Fitting a nanobody to the surface of uroporphyrin-III C-methyltransferase

A surface that mixes oily side chains, charges and exposed backbone poses a chemical problem: a binder must cover the nonpolar parts while compensating any polar group that it strips of water. This site on uroporphyrin-III C-methyltransferase was such a surface, assembled from helices, loops and a short piece of strand. All structures and binding effects described here were computed rather than measured.

Target sequence: MSMITIKRVYSDPEDADGFRVLVDRIWPRGMSKENAKLDLWMKDVAPSNELRKWFSHDPDKWDEFKTRYLKELEDKKELITHLKSLEYTNKTLTLIYSARDEKHNNAVVLRELLNKTLGD

Starting nanobody: EVQLVESGGGLVQPGGSLRLSCAASGFTFSDYIMSWVRQAPGKGLEWIGTIYLRGYTYYNPSLKSLVTISRDNSKNTLYLQMNSLRAEDTATYYCAAADLTWLYPKLDGYDYWGQGTTVTVSS

Predicted starting complex, target first:
């Protein structure tokens, strides 16, 4: 059994996190590479700068953000396939994000997509 | 000055095994994702596999049963173990380094490349 989880970059790293991948375009403020304990920074899977700035973490824009981000991800199949491979190979893939809103962020959308994607 | 220096290449018989090393200096090795890439004579670059900062590995699916990548951060050294070698594995083998950013089988994102070590598989 494999799984995909999400975790805020400022939360303590745990061995149970497995492979830790940062899915934000901007490096988390105040975080060192040593303390982040990331395996990978896949910045190209993050929402475009335009979409990120438009959304500005506004919960009233959440449904439209999800639709637009999923549309952007249609052009990034290679990255999605790689994330599924990392989940499968490592049993746990943890998507790391920096946003304060734990319910309305890019990692939530990405996990939903990856959970619907068959691991070929 | 940053250096990646591969070693351990040479002539090996079909079915044999070989371990390549890549010695790194001039940068903080433990902060870098490391990959092995090869180029057969007259061919393009072929990604072999990648080892991430904390030791997770990901391999080219066509090669994953034949290769093992490891790193020793205390020695600033990357390794490639190859088994069951065939004539088509004849190539120049390069190590390459990228900081933390995504490089899944993209050859244009590495910050540093070695000069390569040549492996010839021949009877």
């Amino acid at each position: 059994m494999s799984m995909i989880t999400i975790k805020r970059v400022y939360s303590d790293p745990e061995d149970a996190d497995g492979f830790r991948v940062l899915v934000d375009r901007i490096w988390p403020r105040g975080m060192s590479k040593e303390n982040a304990k990331l395996d990978l920074w896949m910045k190209d899977v993050a929402p475009s700068n335009e979409l990120r700035k438009w959304f500005s973490h506004d919960p009233d824009k959440w449904d439209e953000f999800k639709t637009r981000y999923l549309k952007e991800l249609e052009d990034k199949k290679e990255l999605i396939t790689h994330l599924k491979s990392l989940e499968y190979t490592n049993k746990t893939l943890t998507l790391i994000y920096s946003a304060r809103d734990e319910k309305h962020n890019n990692a939530v959308v990405l996990r939903e997509l990856l959970n619907k994607t068959l691991g070929d | 000055e940053v250096q990646l220096v591969e070693s351990g290449g040479g002539l090996v018989q079909p079915g044999g095994s070989l371990r390549l090393s890549c010695a790194a200096s001039g940068f903080t090795f433990s902060d870098y994702i490391m990959s092995w890439v090869r180029q057969a004579p007259g061919k393009g670059l072929e990604w072999i596999g990648t080892i991430y900062l904390r030791g997770y590995t990901y391999y080219n699916p066509s090669l994953k049963s034949l290769v093992t990548i490891s790193r020793d951060n205390s020695k600033n050294t990357l390794y490639l173990q190859m088994n069951s070698l065939r004539a088509e594995d004849t190539a120049t083998y390069y190590c390459a380094a990228a900081d933390l950013t995504w490089l899944y089988p993209k050859l244009d994102g590495y910050d540093y490349w070695g000069q390569g070590t040549t492996v010839t598989v021949s009877s």

Numbering runs sequentially along each chain and follows no antibody scheme. The nanobody's CDR2 lay against target residues including F19, D39 and H82, while its CDR3 ran beside target W41 and reached the helix bearing E78, L79 and H82. Each variant was made from, and compared with, the best design up to that point, called the working design.

The first variant was Y52R. Binder Y52, in CDR2, rested against target F19, D39, L40 and L86 and hydrogen-bonded to H82. Once Y52R was introduced, the nanobody was predicted to bind far more loosely, and the mutation was dropped. No reliable bound arrangement emerged. Although target D39 offered an opposite charge, arginine probably suited the otherwise largely nonpolar surroundings poorly.

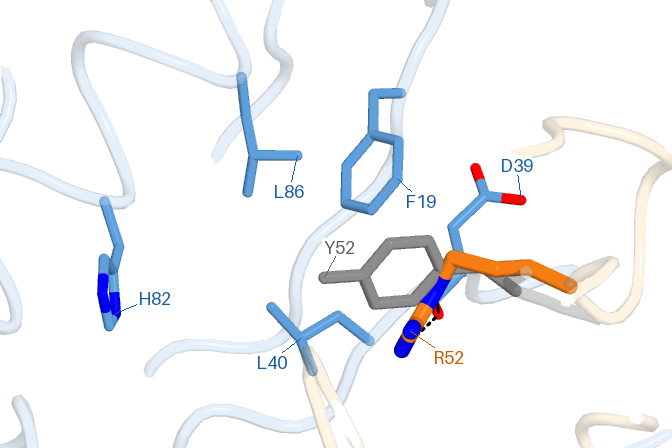
Y52R beside target F19, D39, L40, H82 and L86, with the old side chain gray, the new one orange and target residues blue. The close-ups each come from a single predicted structure, whose polar contacts are dashed; the text counts only contacts that most of the models share.

Y58K changed a CDR2 tyrosine that touched target H82 and S85 and hydrogen-bonded to the serine. For predicted binding, Y58K was detrimental, so the tyrosine stayed. Lysine kept a hydrogen bond to target S85 but lost the packing, and binder Y52 lost contact with target D39. A flexible, charged chain may have covered this helix face less well.

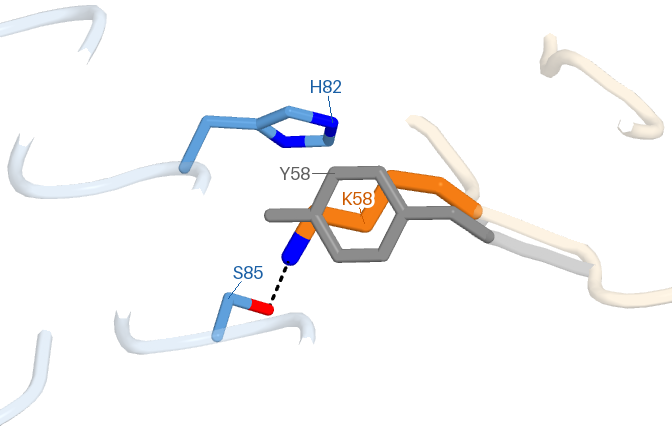
Y58K with target H82 and S85.

P105L replaced a CDR3 proline that had no lasting contact with the target. My read on the prediction for P105L was that it probably made no real difference to affinity. Leucine only grazed target H82, presumably burying too little surface to matter, and the starting sequence remained the working design.

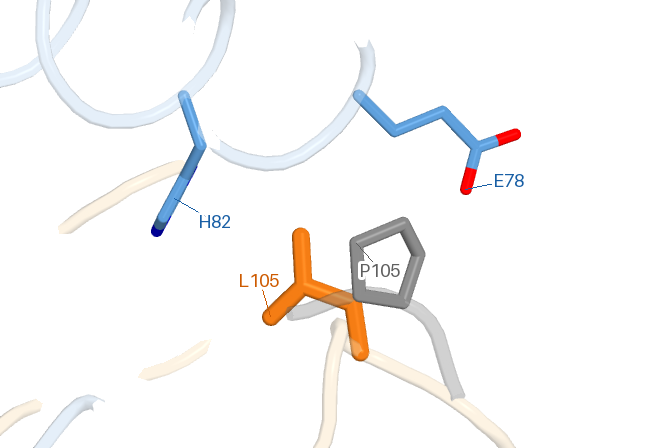
P105L with target E78 and H82.

Y52I returned to the tyrosine lying among target F19, D39, L40, H82 and L86. Given Y52I, the variant was expected to fall far short of the working design in binding. It could not be placed on the target with confidence and was discarded. Hydrophobicity alone seemed insufficient, since isoleucine lacks tyrosine's reach, flat ring and hydroxyl.

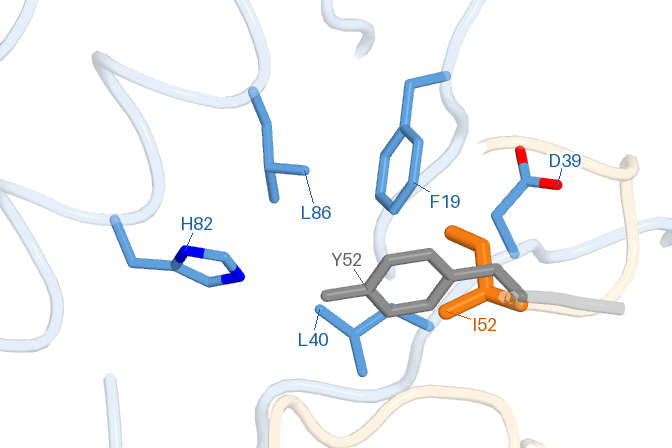
Y52I laid onto the earlier design's pose, with target F19, D39, L40, H82 and L86.

Y52L exchanged the same ring, and its hydrogen bond to target H82, for leucine. In the model, this variant looked like a much worse binder than the working design, and it too was set aside without a dependable pose. Leucine branches farther from the backbone than isoleucine, so their shared result pointed to the loss of tyrosine more than to one awkward shape.

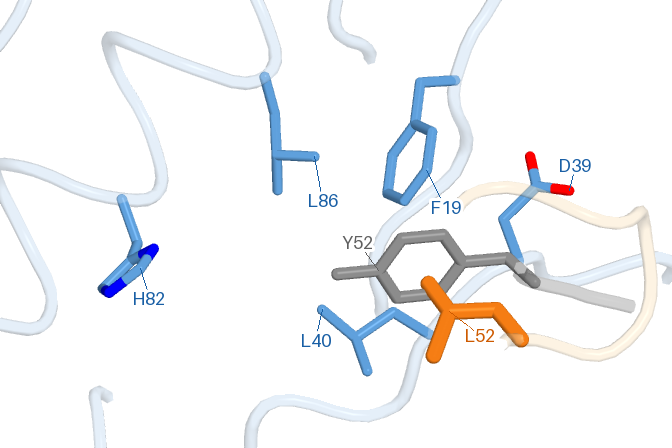
Y52L with target F19, D39, L40, H82 and L86.

Y56F removed the hydroxyl from a CDR2 tyrosine that lay against target G18, F19, D39 and N90 and hydrogen-bonded to the G18 backbone. Once Y56F was introduced, the nanobody was predicted to bind more tightly, and this became the working design. Phenylalanine kept all four packing partners without the hydrogen bond. An interfacial hydroxyl must give up bonds to water, and this one may not have repaid that cost.

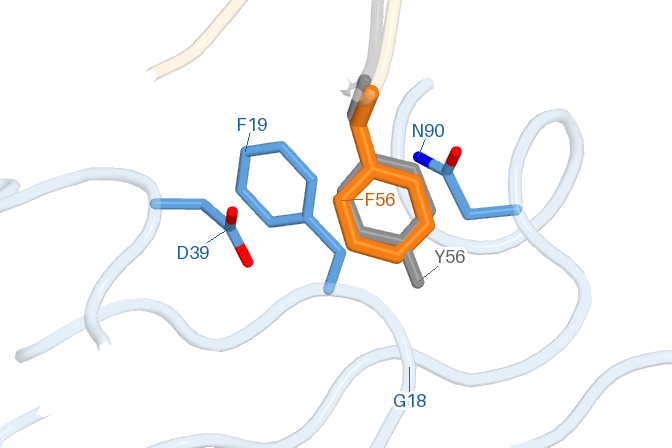
Y56F with target G18, F19, D39 and N90.

R54W/F56L/T57P altered three CDR2 residues. Binder R54 formed a salt bridge with target D39, hydrogen-bonded to the G18 and K37 backbones, and lay against the like-charged R20. Binder F56 covered target G18, F19, D39 and N90, while binder T57 brushed target T89. For predicted binding, the combination was severely detrimental and was rejected. No trustworthy complex resulted. Losing the salt bridge, losing the ring at 56 or constraining the backbone with proline could each have contributed.

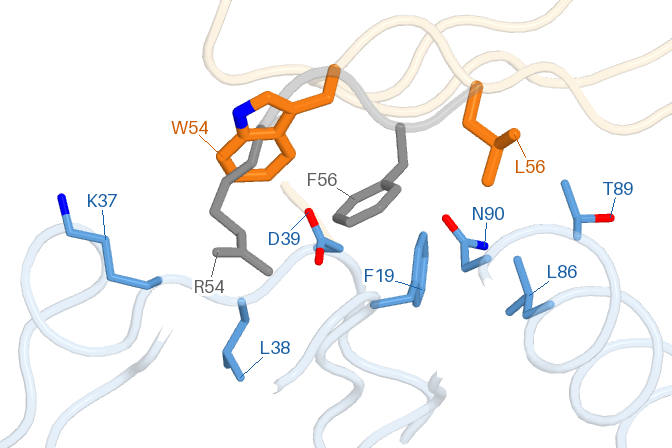
R54W and F56L with target F19, K37, L38, D39, L86, T89 and N90.

L100W enlarged a CDR3 leucine that touched target W27, L40 and W41 and shared a backbone-to-backbone hydrogen bond with W41. I read L100W as probably making no real difference to modelled affinity, and leucine was retained. Tryptophan preserved those contacts and added target K33 and L38. Binder D31 gained a salt bridge to target K33 and binder P105 met target H82, while binder Y52 lost target D39. The wider footprint may have been offset by the cost of accommodating it.

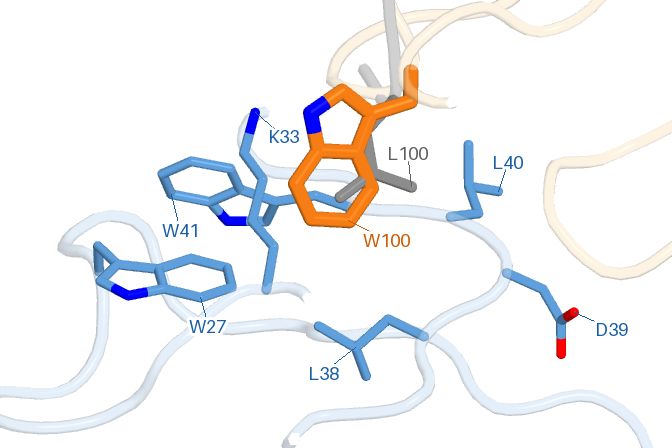
L100W with target W27, K33, L38, D39, L40 and W41.

L53I/R54T/L100F involved both loops. Binder L53 only skimmed target L38 and D39, binder R54 held the salt bridge and backbone hydrogen bonds, and binder L100 lay against target W27, L40 and W41. Given these mutations, the variant was expected to bind far less well than the working design, which was kept. Its placement was uncertain. Threonine's lack of charge and reach was a plausible cause, but the three effects could not be separated.

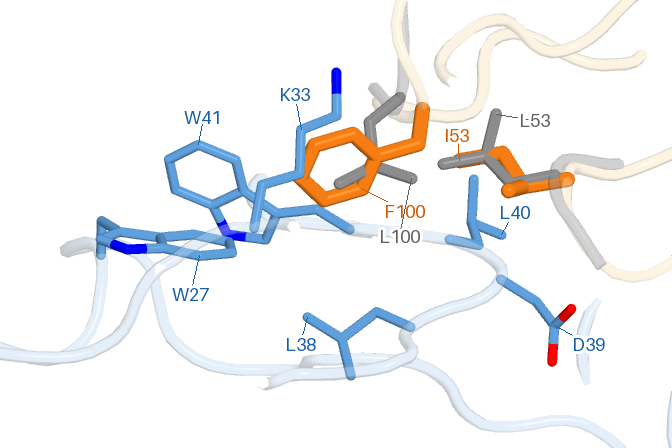
L100F and L53I with target W27, K33, L38, D39, L40 and W41.

R54K/L100N/Y104N changed the arginine paired with target D39, the leucine beside target W27 and W41, and a CDR3 tyrosine resting on target H82. This variant looked like a far worse binder in the prediction and was not carried forward. It had no convincing pose. Keeping a positive charge at 54 was not enough here, perhaps because lysine cannot reproduce arginine's hydrogen bonds, or because the asparagines removed nonpolar surface.

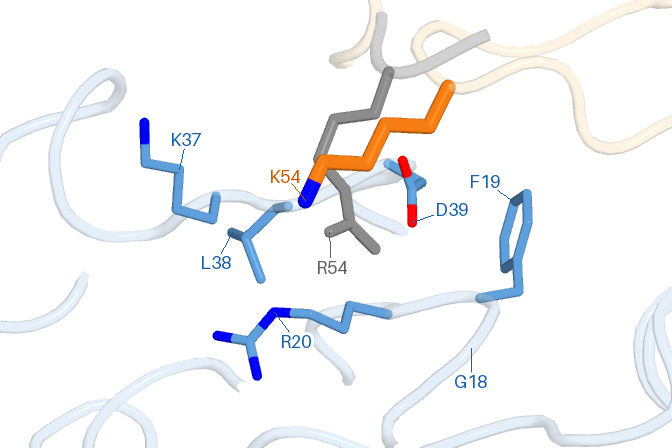
R54K with target G18, F19, R20, K37, L38 and D39.

L100I swapped the leucine touching target W27, L40 and W41 for its isomer. With L100I in place, the nanobody was predicted to bind more tightly, and the mutation joined Y56F in the working design. Isoleucine kept both target tryptophans and the backbone bond to W41, but not the L40 contact. Binder Y52, R54 and Y58 also lost packing against target L86, D39 and H82, respectively. The contacts did not explain the gain, though a beta-branched residue might favor the extended backbone that pairs with the target.

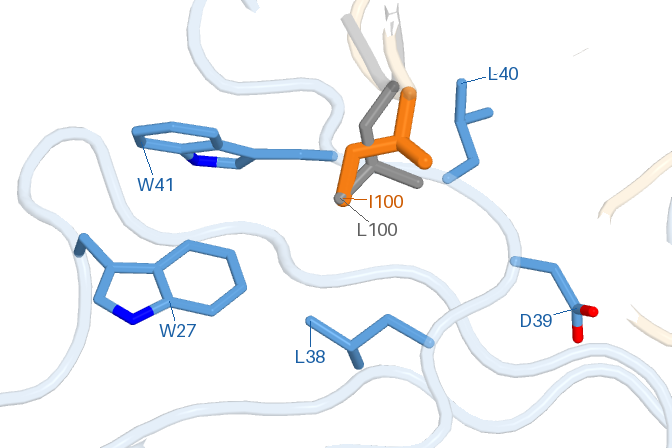
L100I with target W27, L38, D39, L40 and W41.

P105G replaced the CDR3 proline, which still had no steady partner on the target. For computed binding, P105G was detrimental, and the working design stood. Glycine made no lasting contact either, although binder L103 gained contacts with target M42 and L79. Since leucine had been tolerated at 105, glycine's extra backbone freedom seemed a likelier cause than a strict need for proline.

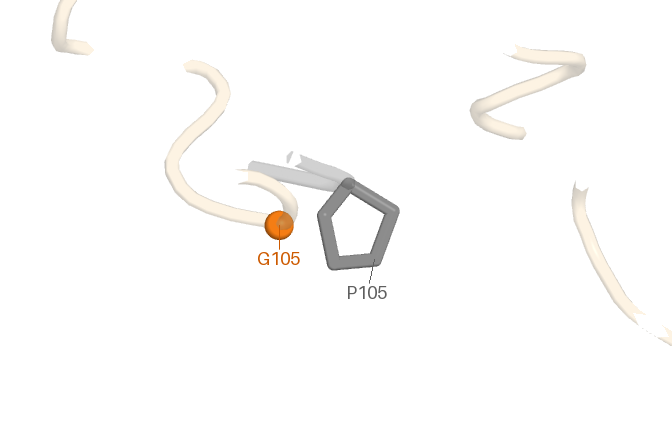
P105G, with no target residue near enough to be drawn.

Y58L/L103R/P105G came next. In the working design, binder Y58 now touched target F19, L86 and T89 and hydrogen-bonded to N90, binder L103 touched target L40 and H82, and binder P105 had no stable contact. My read on this prediction was a probable gain in affinity, and all three mutations were carried forward. Binder L58 settled against target S85, binder R103 formed a salt bridge with target D44, and the glycine remained without a partner. Binder Y52 regained target L40 and L86 and its hydrogen bond to H82. The new charge pair was an attractive explanation, but this variant could not assign credit. It did show that a mutation unfavorable alone could be part of a favorable set.

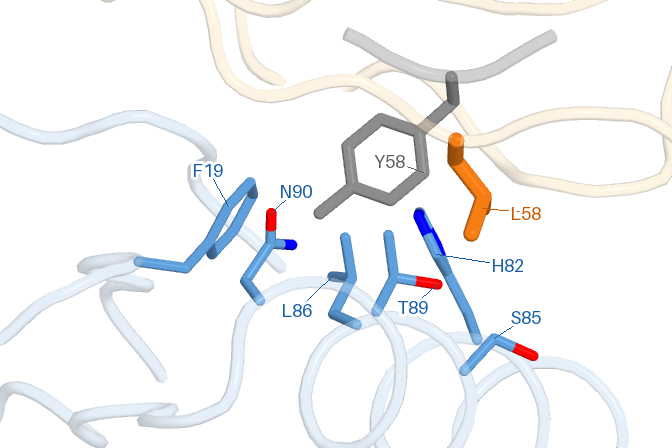
Y58L with target F19, H82, S85, L86, T89 and N90.

Y104I replaced the CDR3 tyrosine that leaned on target H82. Given Y104I, the variant was expected to fall well below the working design in binding, a large loss that left tyrosine in place. Isoleucine made only glancing contact with target E78. A broad aromatic face probably covered the histidine in a way that a short, branched chain could not.

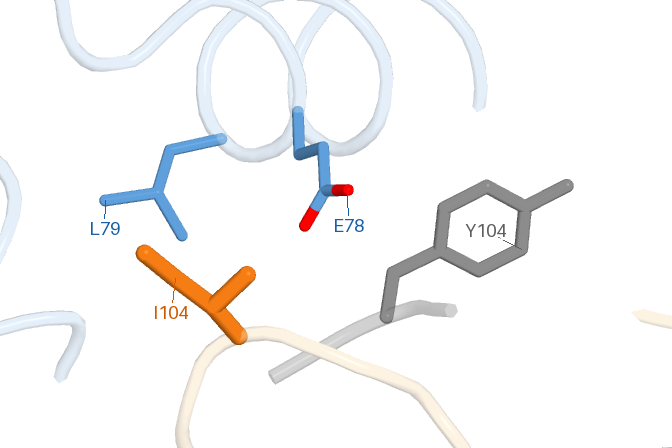
Y104I, with the old binder laid onto the new pose, beside target E78 and L79.

F56Y/L58Y/R103L restored three starting residues. Binder F56 had covered target G18, F19, D39 and N90, binder L58 had touched target S85, and binder R103 had paired with target D44. The modelled variant looked like a much worse binder than the working design and was dropped. The tyrosines recovered their hydrogen bonds to target G18 and S85, but binder L103 traded the salt bridge for contact with target L79, and binder W102 lost target H82. The added hydrogen bonds apparently could not make up for the other changes.

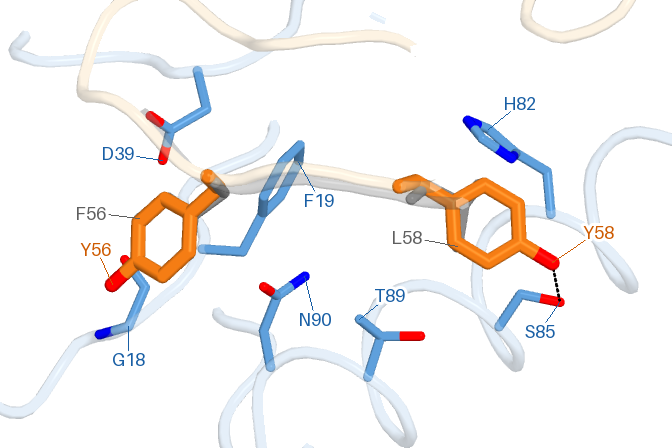
F56Y and L58Y with target G18, F19, D39, H82, S85, T89 and N90.

R103W changed only the arginine that formed the salt bridge to target D44. Once R103W was introduced, the nanobody was predicted to bind far more loosely, so arginine stayed. Tryptophan hydrogen-bonded to target D44 and lay against it and L79, while binder I100 lost the contacts it had by then made with target L38, D39 and L40. A neutral hydrogen bond seemed a poor substitute for the charge pair, and the bulky ring may have displaced the loop.

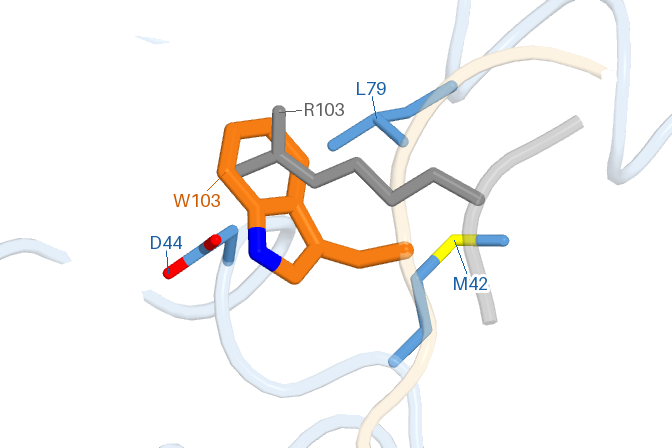
R103W with target M42, D44 and L79.

R103S put a small polar residue in place of the same partner of target D44. For predicted binding, R103S was detrimental, though less so than R103W, and it was not kept. Serine lost the salt bridge and scarcely reached target L79. Together, the two replacements suggested that arginine's charge and length mattered, with a further penalty for rigid bulk.

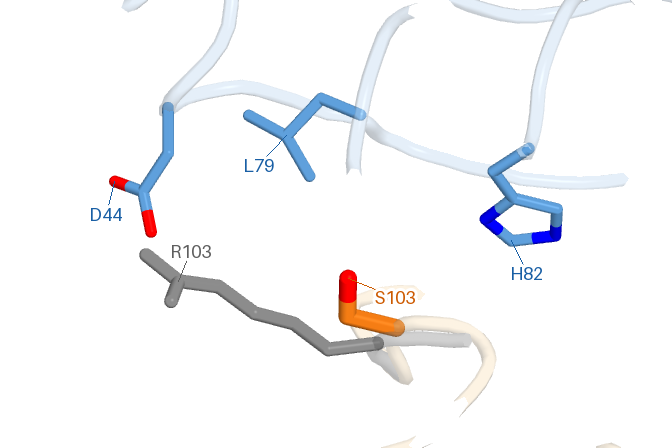
R103S with target D44, L79 and H82.

The best design overall was Y56F/Y58L/L100I/L103R/P105G. It was predicted to bind far better than the starting nanobody, and its interface was modelled with confidence.

Final sequence: EVQLVESGGGLVQPGGSLRLSCAASGFTFSDYIMSWVRQAPGKGLEWIGTIYLRGFTLYNPSLKSLVTISRDNSKNTLYLQMNSLRAEDTATYYCAAADITWRYGKLDGYDYWGQGTTVTVSS

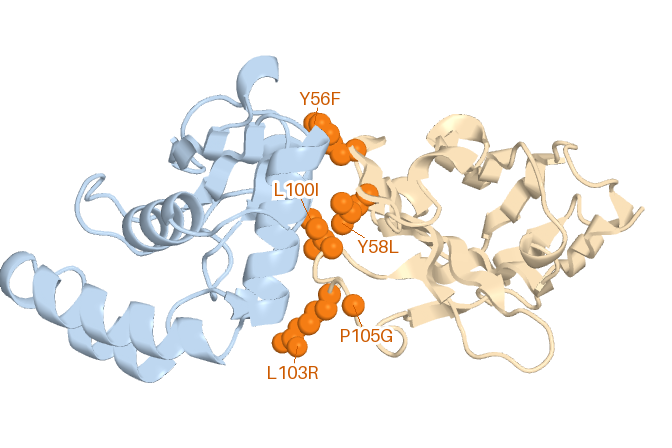
The whole final complex, with the target pale blue, the binder pale orange and side chains that differ from the start shown as orange spheres.

In the binder's CDR2, the predictions favored tyrosine at 52, packed among target F19, D39, L40 and L86 and hydrogen-bonded to H82. They preferred phenylalanine to tyrosine at 56, over target G18, F19, D39 and N90. Arginine at 54, paired with target D39, seemed worth keeping, although it was only ever changed alongside other residues. Leucine at 58, against target S85, and CDR3's glycine at 105 belonged to the best design without being shown to help individually.

Elsewhere in CDR3, the predictions favored isoleucine at 100, with its backbone bonded to target W41, arginine at 103 to reach target D44, and tyrosine at 104 against target H82. Binder T101 and W102 touched target W41 and H82, respectively, but were never varied. The changes to avoid, by these predictions, were aliphatic residues at 52 or 104, arginine at 52, lysine at 58, uncharged replacements at 103, and glycine at 105 on its own. Overall, the modelled site favored aromatic rings around target F19 and H82, flanked by arginines that met its two aspartates, D39 and D44.